The target was a DUF3077 domain-containing protein from Vibrio, possibly a single domain of it.

Target sequence: MSSENKGSISLLGSSTTHDRNLAVACALELIKADLNSTASHVGNRLDKHMSELSRYADKIETALNKK

Starting antibody Fv, numbered sequentially along each chain: VH: QVQLQESGPGLVKPSETLSLTCAVSGYSILGMYLWGWIRQPPGKGLEWIGSILFPEITVYNPSLKSRVTISVDTSKNQFSLKLSSVTAADTAVYYCAGLDIPIGSFSNWGQGTLVTVSS VL: QSVLTQPPSVSAAPGQKVTISCSGSSSNIGRYDVSWYQQLPGTAPKLLIYDNNKRPSGIPDRFSGSKSGTSATLGITGLQTGDEADYYCGTHDTKENTVFGGGTKLEIK

Structure prediction before any mutation:
Amino acid sequence: MSSENKGSISLLGSSTTHDRNLAVACALELIKADLNSTASHVGNRLDKHMSELSRYADKIETALNKK
Amino acid sequence: QVQLQESGPGLVKPSETLSLTCAVSGYSILGMYLWGWIRQPPGKGLEWIGSILFPEITVYNPSLKSRVTISVDTSKNQFSLKLSSVTAADTAVYYCAGLDIPIGSFSNWGQGTLVTVSS
Amino acid sequence: QSVLTQPPSVSAAPGQKVTISCSGSSSNIGRYDVSWYQQLPGTAPKLLIYDNNKRPSGIPDRFSGSKSGTSATLGITGLQTGDEADYYCGTHDTKENTVFGGGTKLEIK
Repeated sequence: MSSENKGSISLLGSSTTHDRNLAVACALELIKADLNSTASHVGNRLDKHMSELSRYADKIETALNKK
Repeated sequence: QVQLQESGPGLVKPSETLSLTCAVSGYSILGMYLWGWIRQPPGKGLEWIGSILFPEITVYNPSLKSRVTISVDTSKNQFSLKLSSVTAADTAVYYCAGLDIPIGSFSNWGQGTLVTVSS
Repeated sequence: QSVLTQPPSVSAAPGQKVTISCSGSSSNIGRYDVSWYQQLPGTAPKLLIYDNNKRPSGIPDRFSGSKSGTSATLGITGLQTGDEADYYCGTHDTKENTVFGGGTKLEIK
């Protein structure tokens, strides 16, 4: 993740309440990191990830259930 | 194939800090996982210690939170556990594990390492 | 102890069926999806079921899961001696975050 994109993840981490827009932004940053890996098949992986974006955000929100 | 391997001392003295490292291979530590630590006292069940979503989001078991730090070293593709002020009650097998975000469950586990707290 | 309650042990003969229960509350199973883990003797846990009833690749369909209200159930049919293991349910909790059941030892007689 670039230093410019750390802001969305940091804001989600410091939030005391659920913020859906931050969770979606976090999911997009993680997708970007996955696509930049040494693994191939970027076009198909991108299509799959974008169709699942809302579900990924749900999983992130669940796993990060802070106060 | 995402693979996880724990390393660190198997014996720690009471009141000292337990320190473990998990090496992640086959996938970037920055990718689509929360990286976690789970422990199991001998003959007992699983207890989640905490998880980290890089770069900065940690969530900890409330019963351990005051003594736990989980961190990531991206240059080594590793994450770590520090548990301070240990007692005999902290004797357990320690697992590192990855919560696969698309799945939402801990899909990948290290082999586990026994840490004994003893004088 | 654990916020999710499992029977300490169950037993059955080869070829038979067994179910393992996991009882929770509205703050965990009633709100979040359930997973199940198998721990063979001397090994790390392995994910068997996620999202209440889904199997990861490589898990045979004789393992099944379900959830109703604040309880979840793991079903194993066609029991084999290699199924002898400890089984844990897991989920999320609004206060405790990640929680596991106390574990159930499956004995094959």

All structures and binding outcomes here were predicted by computation, and none was measured.

In the first trial, predicted binding rose with heavy P55K. Pro55, in CDR-H2, had packed against target Lys6 and Ile9, whereas the lysine found no steady partner. Heavy Leu53 and Phe54 picked up target Cys26, and Phe54 also reached Leu30. Heavy Tyr27 lost its hydrogen bond to target Asp34, and heavy Met32 left target Ile31 and His49. Removing the rigid proline may have let the loop settle against the helix. This variant became the incumbent.

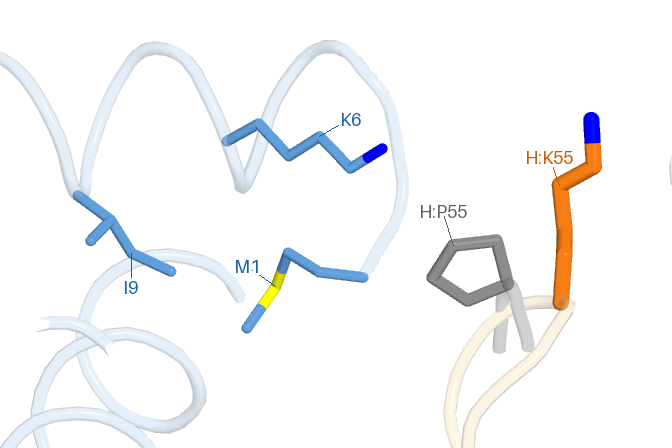
Heavy P55K near target Met1, Lys6 and Ile9, with the old side chain gray, the new one orange and target residues blue. Throughout, dashed lines are the polar contacts of just the one model drawn; some don't hold up in repeat predictions, and the text doesn't count them.

With heavy G31M and L53I, predicted binding came out weaker than for the incumbent. In CDR-H1, Gly31 had grazed target Leu30, and methionine lay against Ser37. Ile53 kept the leucine's contact with target Cys26 and added Leu30 and Leu64. Heavy Glu56 engaged target Ser10, but light Tyr32 lost its hold on target Lys67. The added packing did not pay off, and neither mutation could be blamed separately.

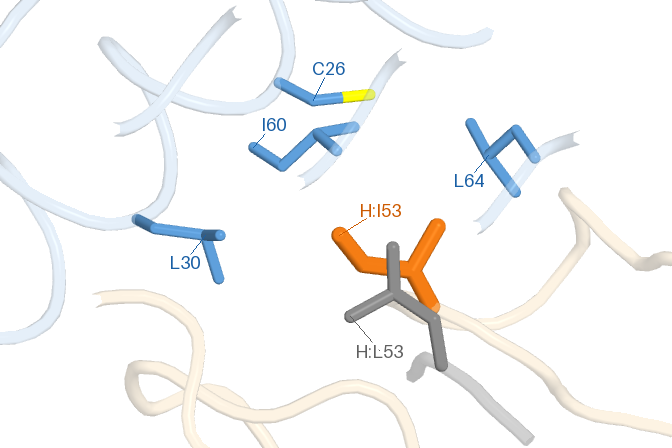
Heavy L53I with target Cys26, Leu30, Ile60 and Leu64.

According to the prediction, the heavy E56Y variant bound worse than the incumbent. Neither glutamate nor tyrosine made a steady target contact from this CDR-H2 position, so the contacts left the decline unexplained.

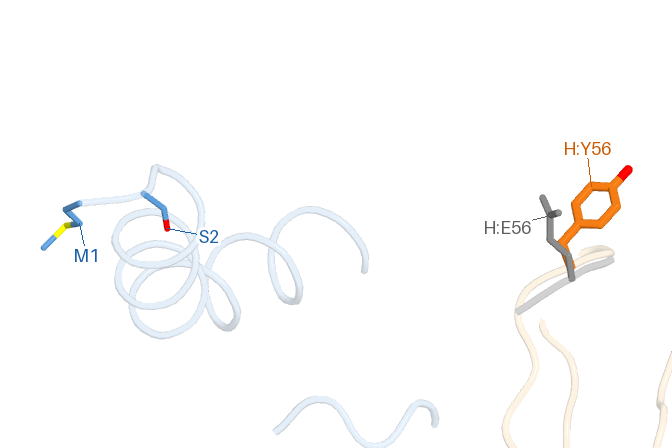
Heavy E56Y with target Met1 and Ser2.

For heavy I103L, the modelled interface bound about as well as before. Both isomers only brushed target Lys59 from CDR-H3, so their different branching probably had little to act on. Isoleucine stayed.

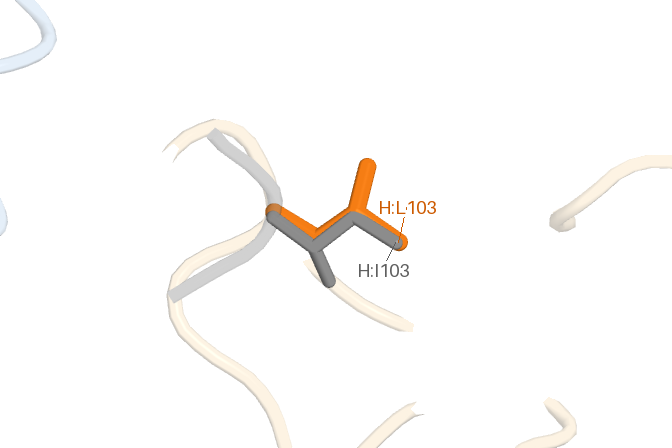
Heavy I103L, with no target residue close enough to draw.

Carrying heavy F54L, the antibody was predicted to be a stronger binder than the incumbent. Leucine kept the phenylalanine's packing on target Cys26 and Leu30 and added Glu29. Heavy Tyr27 regained its hydrogen bond to target Asp34, and heavy Ile101 gained contact with target Leu30. The smaller aliphatic side chain seemed to fit this helix face better, allowing other loops to close in. The mutation was kept.

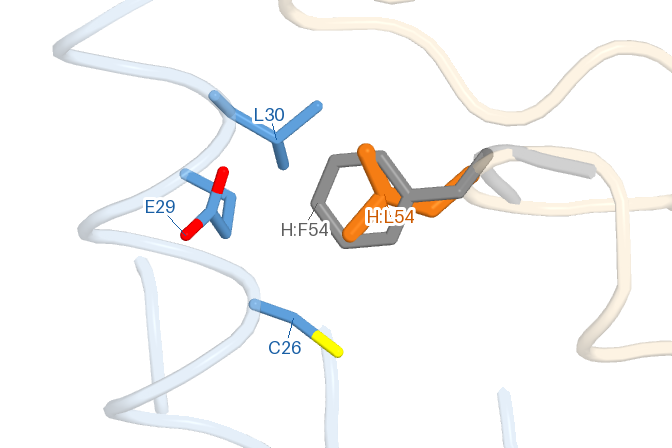
Heavy F54L with target Cys26, Glu29 and Leu30, the old binder laid onto the new pose.

Given heavy G31W and Y60H, predicted binding dropped. Gly31 had lightly touched target Leu30 and Ala33, while tryptophan packed on Ala33 and Ser37. Heavy position 60 had no steady contact before or after. Heavy Tyr27 and Met32 both lost target Asp34, suggesting that the indole displaced CDR-H1, although Y60H could have contributed.

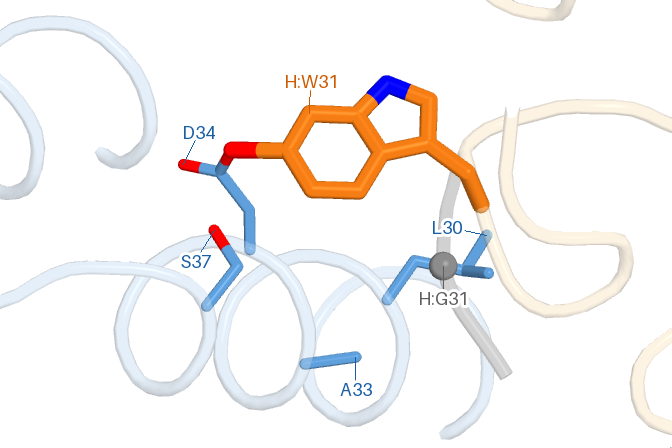
Heavy G31W with target Leu30, Ala33, Asp34 and Ser37.

With light D93L, computed binding came out far weaker than for the incumbent. Asp93, in CDR-L3, had only skimmed target Asn65, yet the leucine variant could not be placed on the target with confidence. So slight a contact did not explain the loss; the aspartate may have helped shape the loop.

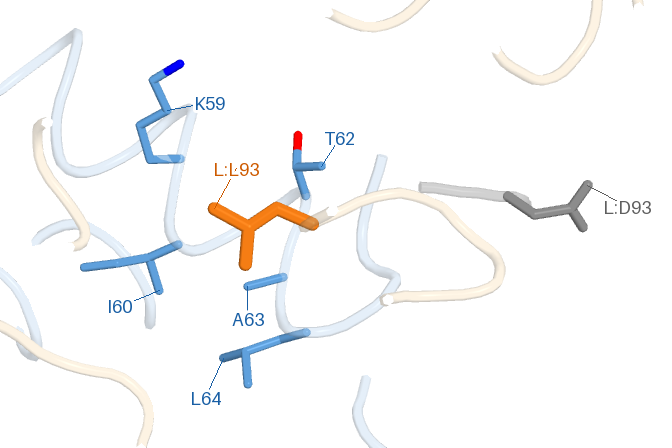
Light D93L laid onto the earlier design's pose, with target Lys59, Thr62, Ala63 and Leu64.

The prediction had the variant with heavy Y27D and I103R binding much like the incumbent. Asp27 gave up the tyrosine's hydrogen bond to target Asp34, as might be expected between two acids, and Arg103 remained marginal to target Lys59. Heavy Met32 also lost target Asp34, and heavy Ile101 lost target Leu30. Either these contacts were dispensable or the mutations offset each other. Neither was retained.

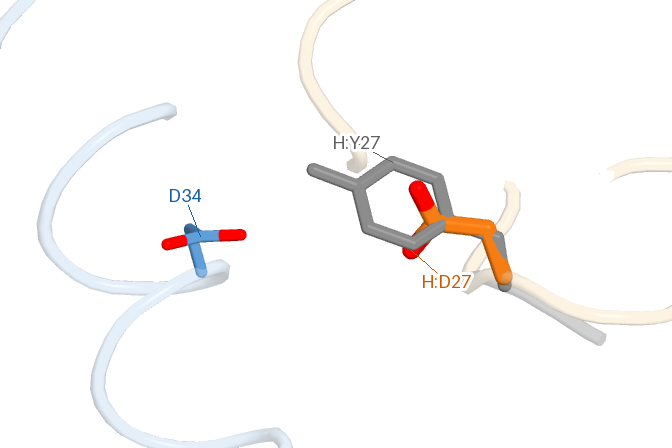
Heavy Y27D with target Asp34.

For the variant combining heavy L34I and light H92Q, the modelled interface bound better. Heavy Leu34 had packed on target Ala63, which isoleucine scarcely reached. Light Gln92 preserved the histidine's packing on target Thr62 and its hydrogen bond to that residue's backbone. The salt bridge from light Asp33 to target Lys59 disappeared. These contacts did not account for the gain, and both mutations went forward with the credit unassigned.

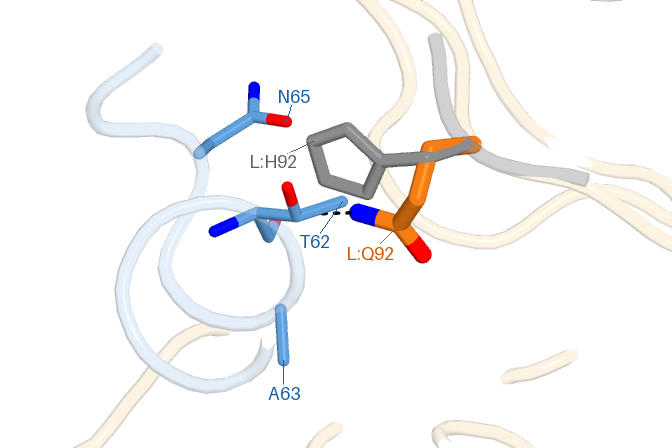
Light H92Q with target Thr62, Ala63 and Asn65.

Carrying heavy I103D, the antibody was predicted to be a far weaker binder than the incumbent. Isoleucine had sat at the fringe of target Lys59, but aspartate yielded no reliable complex. Since leucine and arginine had been tolerated, a second acid in a loop already holding heavy Asp100 was a plausible cause.

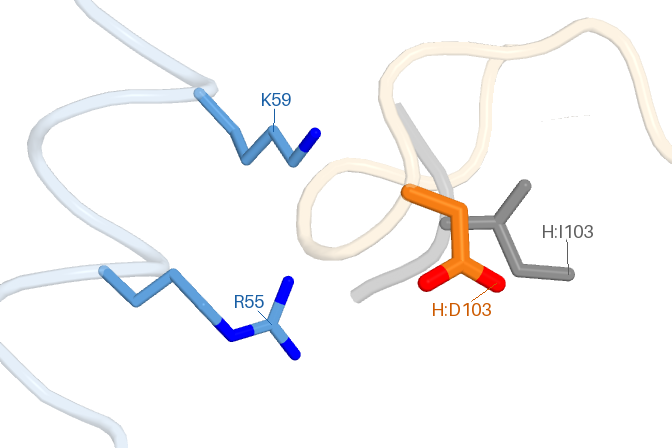
Heavy I103D laid onto the earlier design's pose, with target Arg55 and Lys59.

Predicted binding stayed about level given light T98S. Neither residue held a steady contact from this CDR-L3 position. Neighbouring light Asn97 lost its hydrogen bond to the backbone of target Ala63 at no apparent cost, and the incumbent stood.

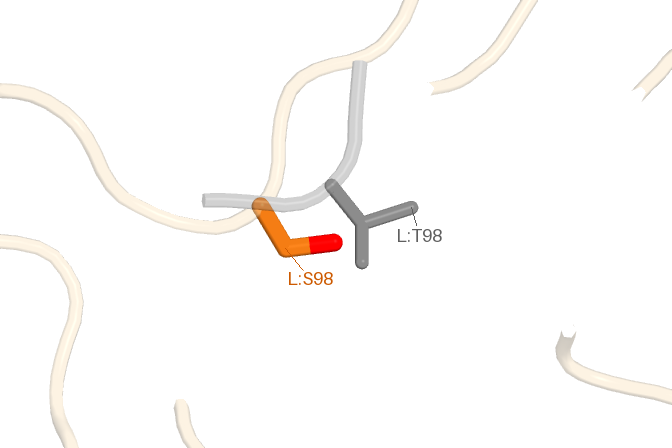
Light T98S, with no target residue near enough to show.

With heavy G104D, predicted binding came out far below the incumbent's. Glycine had just reached target Lys59, and the aspartate variant had no dependable placement. A nearby lysine was evidently no guarantee that an acid would help. Extra negative charge may have disturbed CDR-H3 or repelled the light-chain aspartates around that lysine.

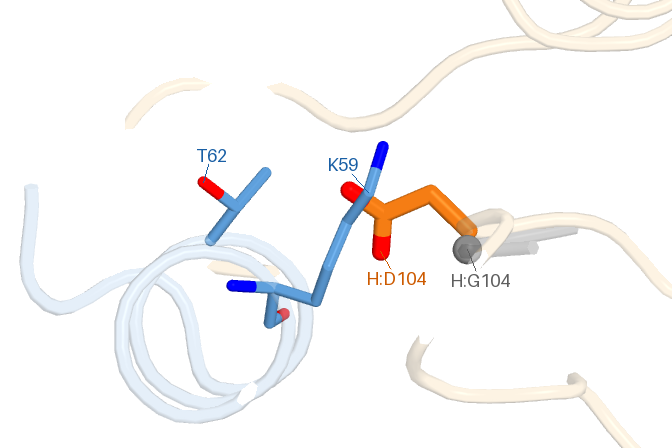
Heavy G104D laid onto the earlier design's pose, with target Lys59 and Thr62.

According to the prediction, the variant with heavy D100S and I103D bound better than the incumbent. Position 100 made no steady contact as either residue, and Asp103 remained peripheral to target Lys59. However, light Asp33 recovered its salt bridge to that lysine, and light Asn97 gained a hydrogen bond to target Asn65. I103D alone had fared very poorly on the same incumbent, so D100S made it tolerable, perhaps because the pair moved a charge instead of adding one. D100S was never tested alone, and both mutations were adopted.

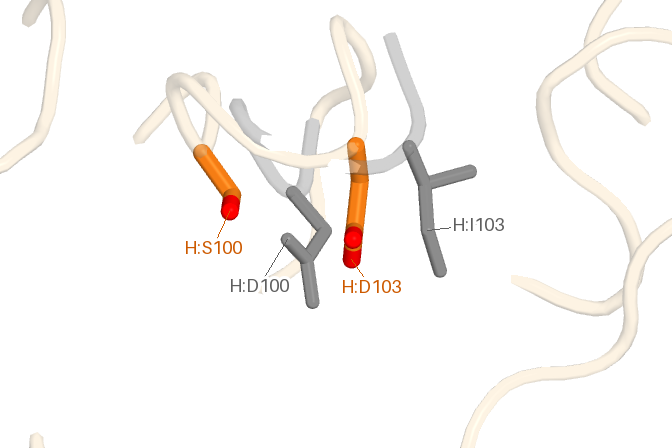
Heavy I103D and D100S, with no target residue within drawing range.

For heavy I101N, the modelled interface bound far worse. Ile101 had packed from CDR-H3 against target Leu30 and Tyr56, and with asparagine no convincing binding arrangement emerged. A polar amide was probably a poor substitute on this hydrophobic patch, where it would shed water with little in return.

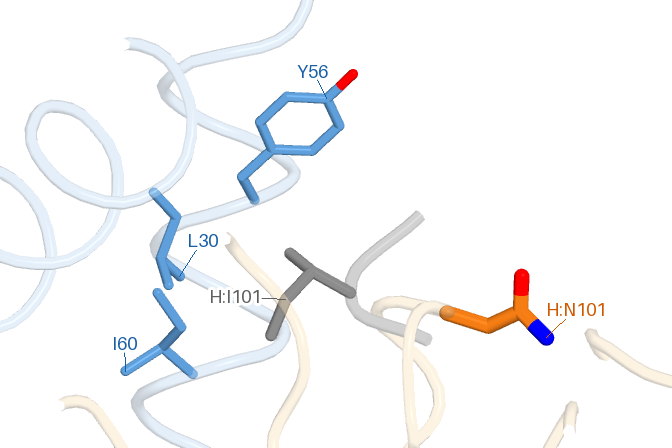
Heavy I101N laid onto the earlier design's pose, with target Leu30, Tyr56 and Ile60.

Carrying light T94V, the antibody was predicted to bind much as the incumbent did. Both residues hydrogen-bonded to target Asn65 through their own backbone, which likely made the threonine hydroxyl unnecessary. The mutation was not taken up.

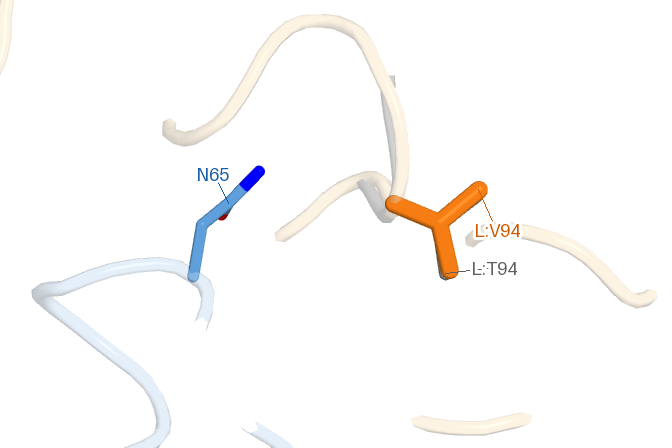
Light T94V with target Asn65.

Given heavy G104F, predicted binding held roughly steady. Where glycine had hardly met target Lys59, phenylalanine packed on Lys59, Thr62 and Ala63. Light Asp51 lost its salt bridge to target Lys59, and light Val-like threonine 94 lost its backbone bond to target Asn65, so gains and losses may have cancelled. The room for a ring suggested that charge, more than size, had troubled aspartate here. Glycine stayed.

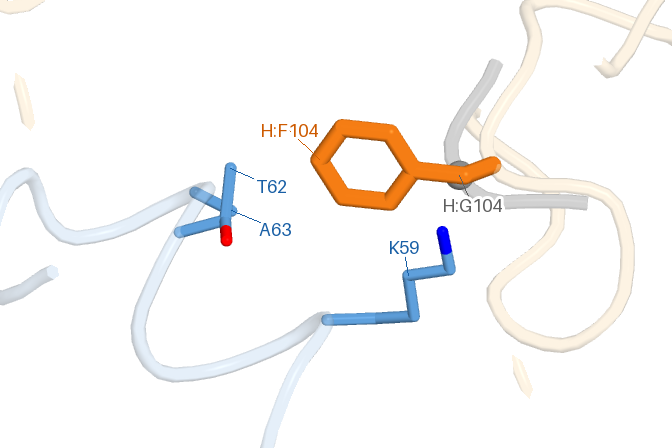
Heavy G104F with target Lys59, Thr62 and Ala63.

The best design carried heavy L34I, F54L, P55K, D100S and I103D, with light H92Q. Its interface was confidently modelled, and it was predicted to bind far better than the start.

Final sequence: VH: QVQLQESGPGLVKPSETLSLTCAVSGYSILGMYIWGWIRQPPGKGLEWIGSILLKEITVYNPSLKSRVTISVDTSKNQFSLKLSSVTAADTAVYYCAGLSIPDGSFSNWGQGTLVTVSS VL: QSVLTQPPSVSAAPGQKVTISCSGSSSNIGRYDVSWYQQLPGTAPKLLIYDNNKRPSGIPDRFSGSKSGTSATLGITGLQTGDEADYYCGTQDTKENTVFGGGTKLEIK

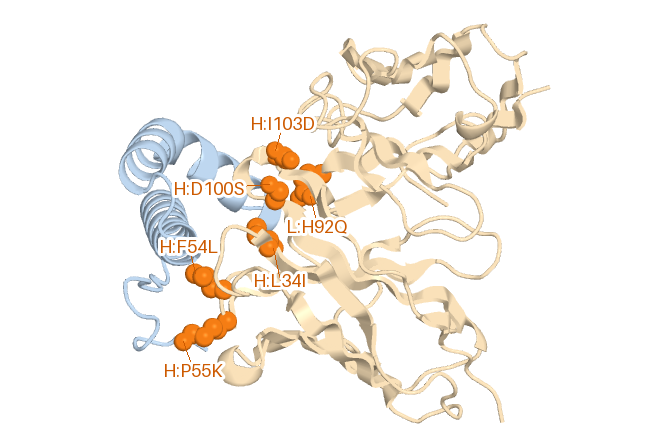
The whole final complex, with the target pale blue, the binder pale orange and side chains that differ from the start as orange spheres.

The predictions favored a hydrophobic heavy-chain surface over target Cys26, Leu30, Tyr56 and Leu64. Heavy Met32, Leu53, Leu54, Ile57, Val59, Ile101 and Pro102 supplied it. The clearest preferences were for leucine over phenylalanine at heavy 54, isoleucine over asparagine at heavy 101, and lysine over proline at heavy 55, possibly for loop freedom.

Toward the target's C-terminus, the models favored mostly polar partners. Light Asp33 and Asp51 paired with target Lys59, while light Tyr32, Gln92, Asp93, Thr94 and Asn97 formed hydrogen bonds along target Thr62, Ala63, Asn65 and Lys67. Light Asp93 appeared worth preserving, whereas light 94 and 98 accepted conservative changes.

The predictions argued against adding an acid at heavy 103 or 104 while Asp100 remained, and against tyrosine at heavy 56. More tentatively, they disfavored bulk at heavy 31, which was tested only alongside other mutations. Extra packing alone was no assurance of better predicted binding.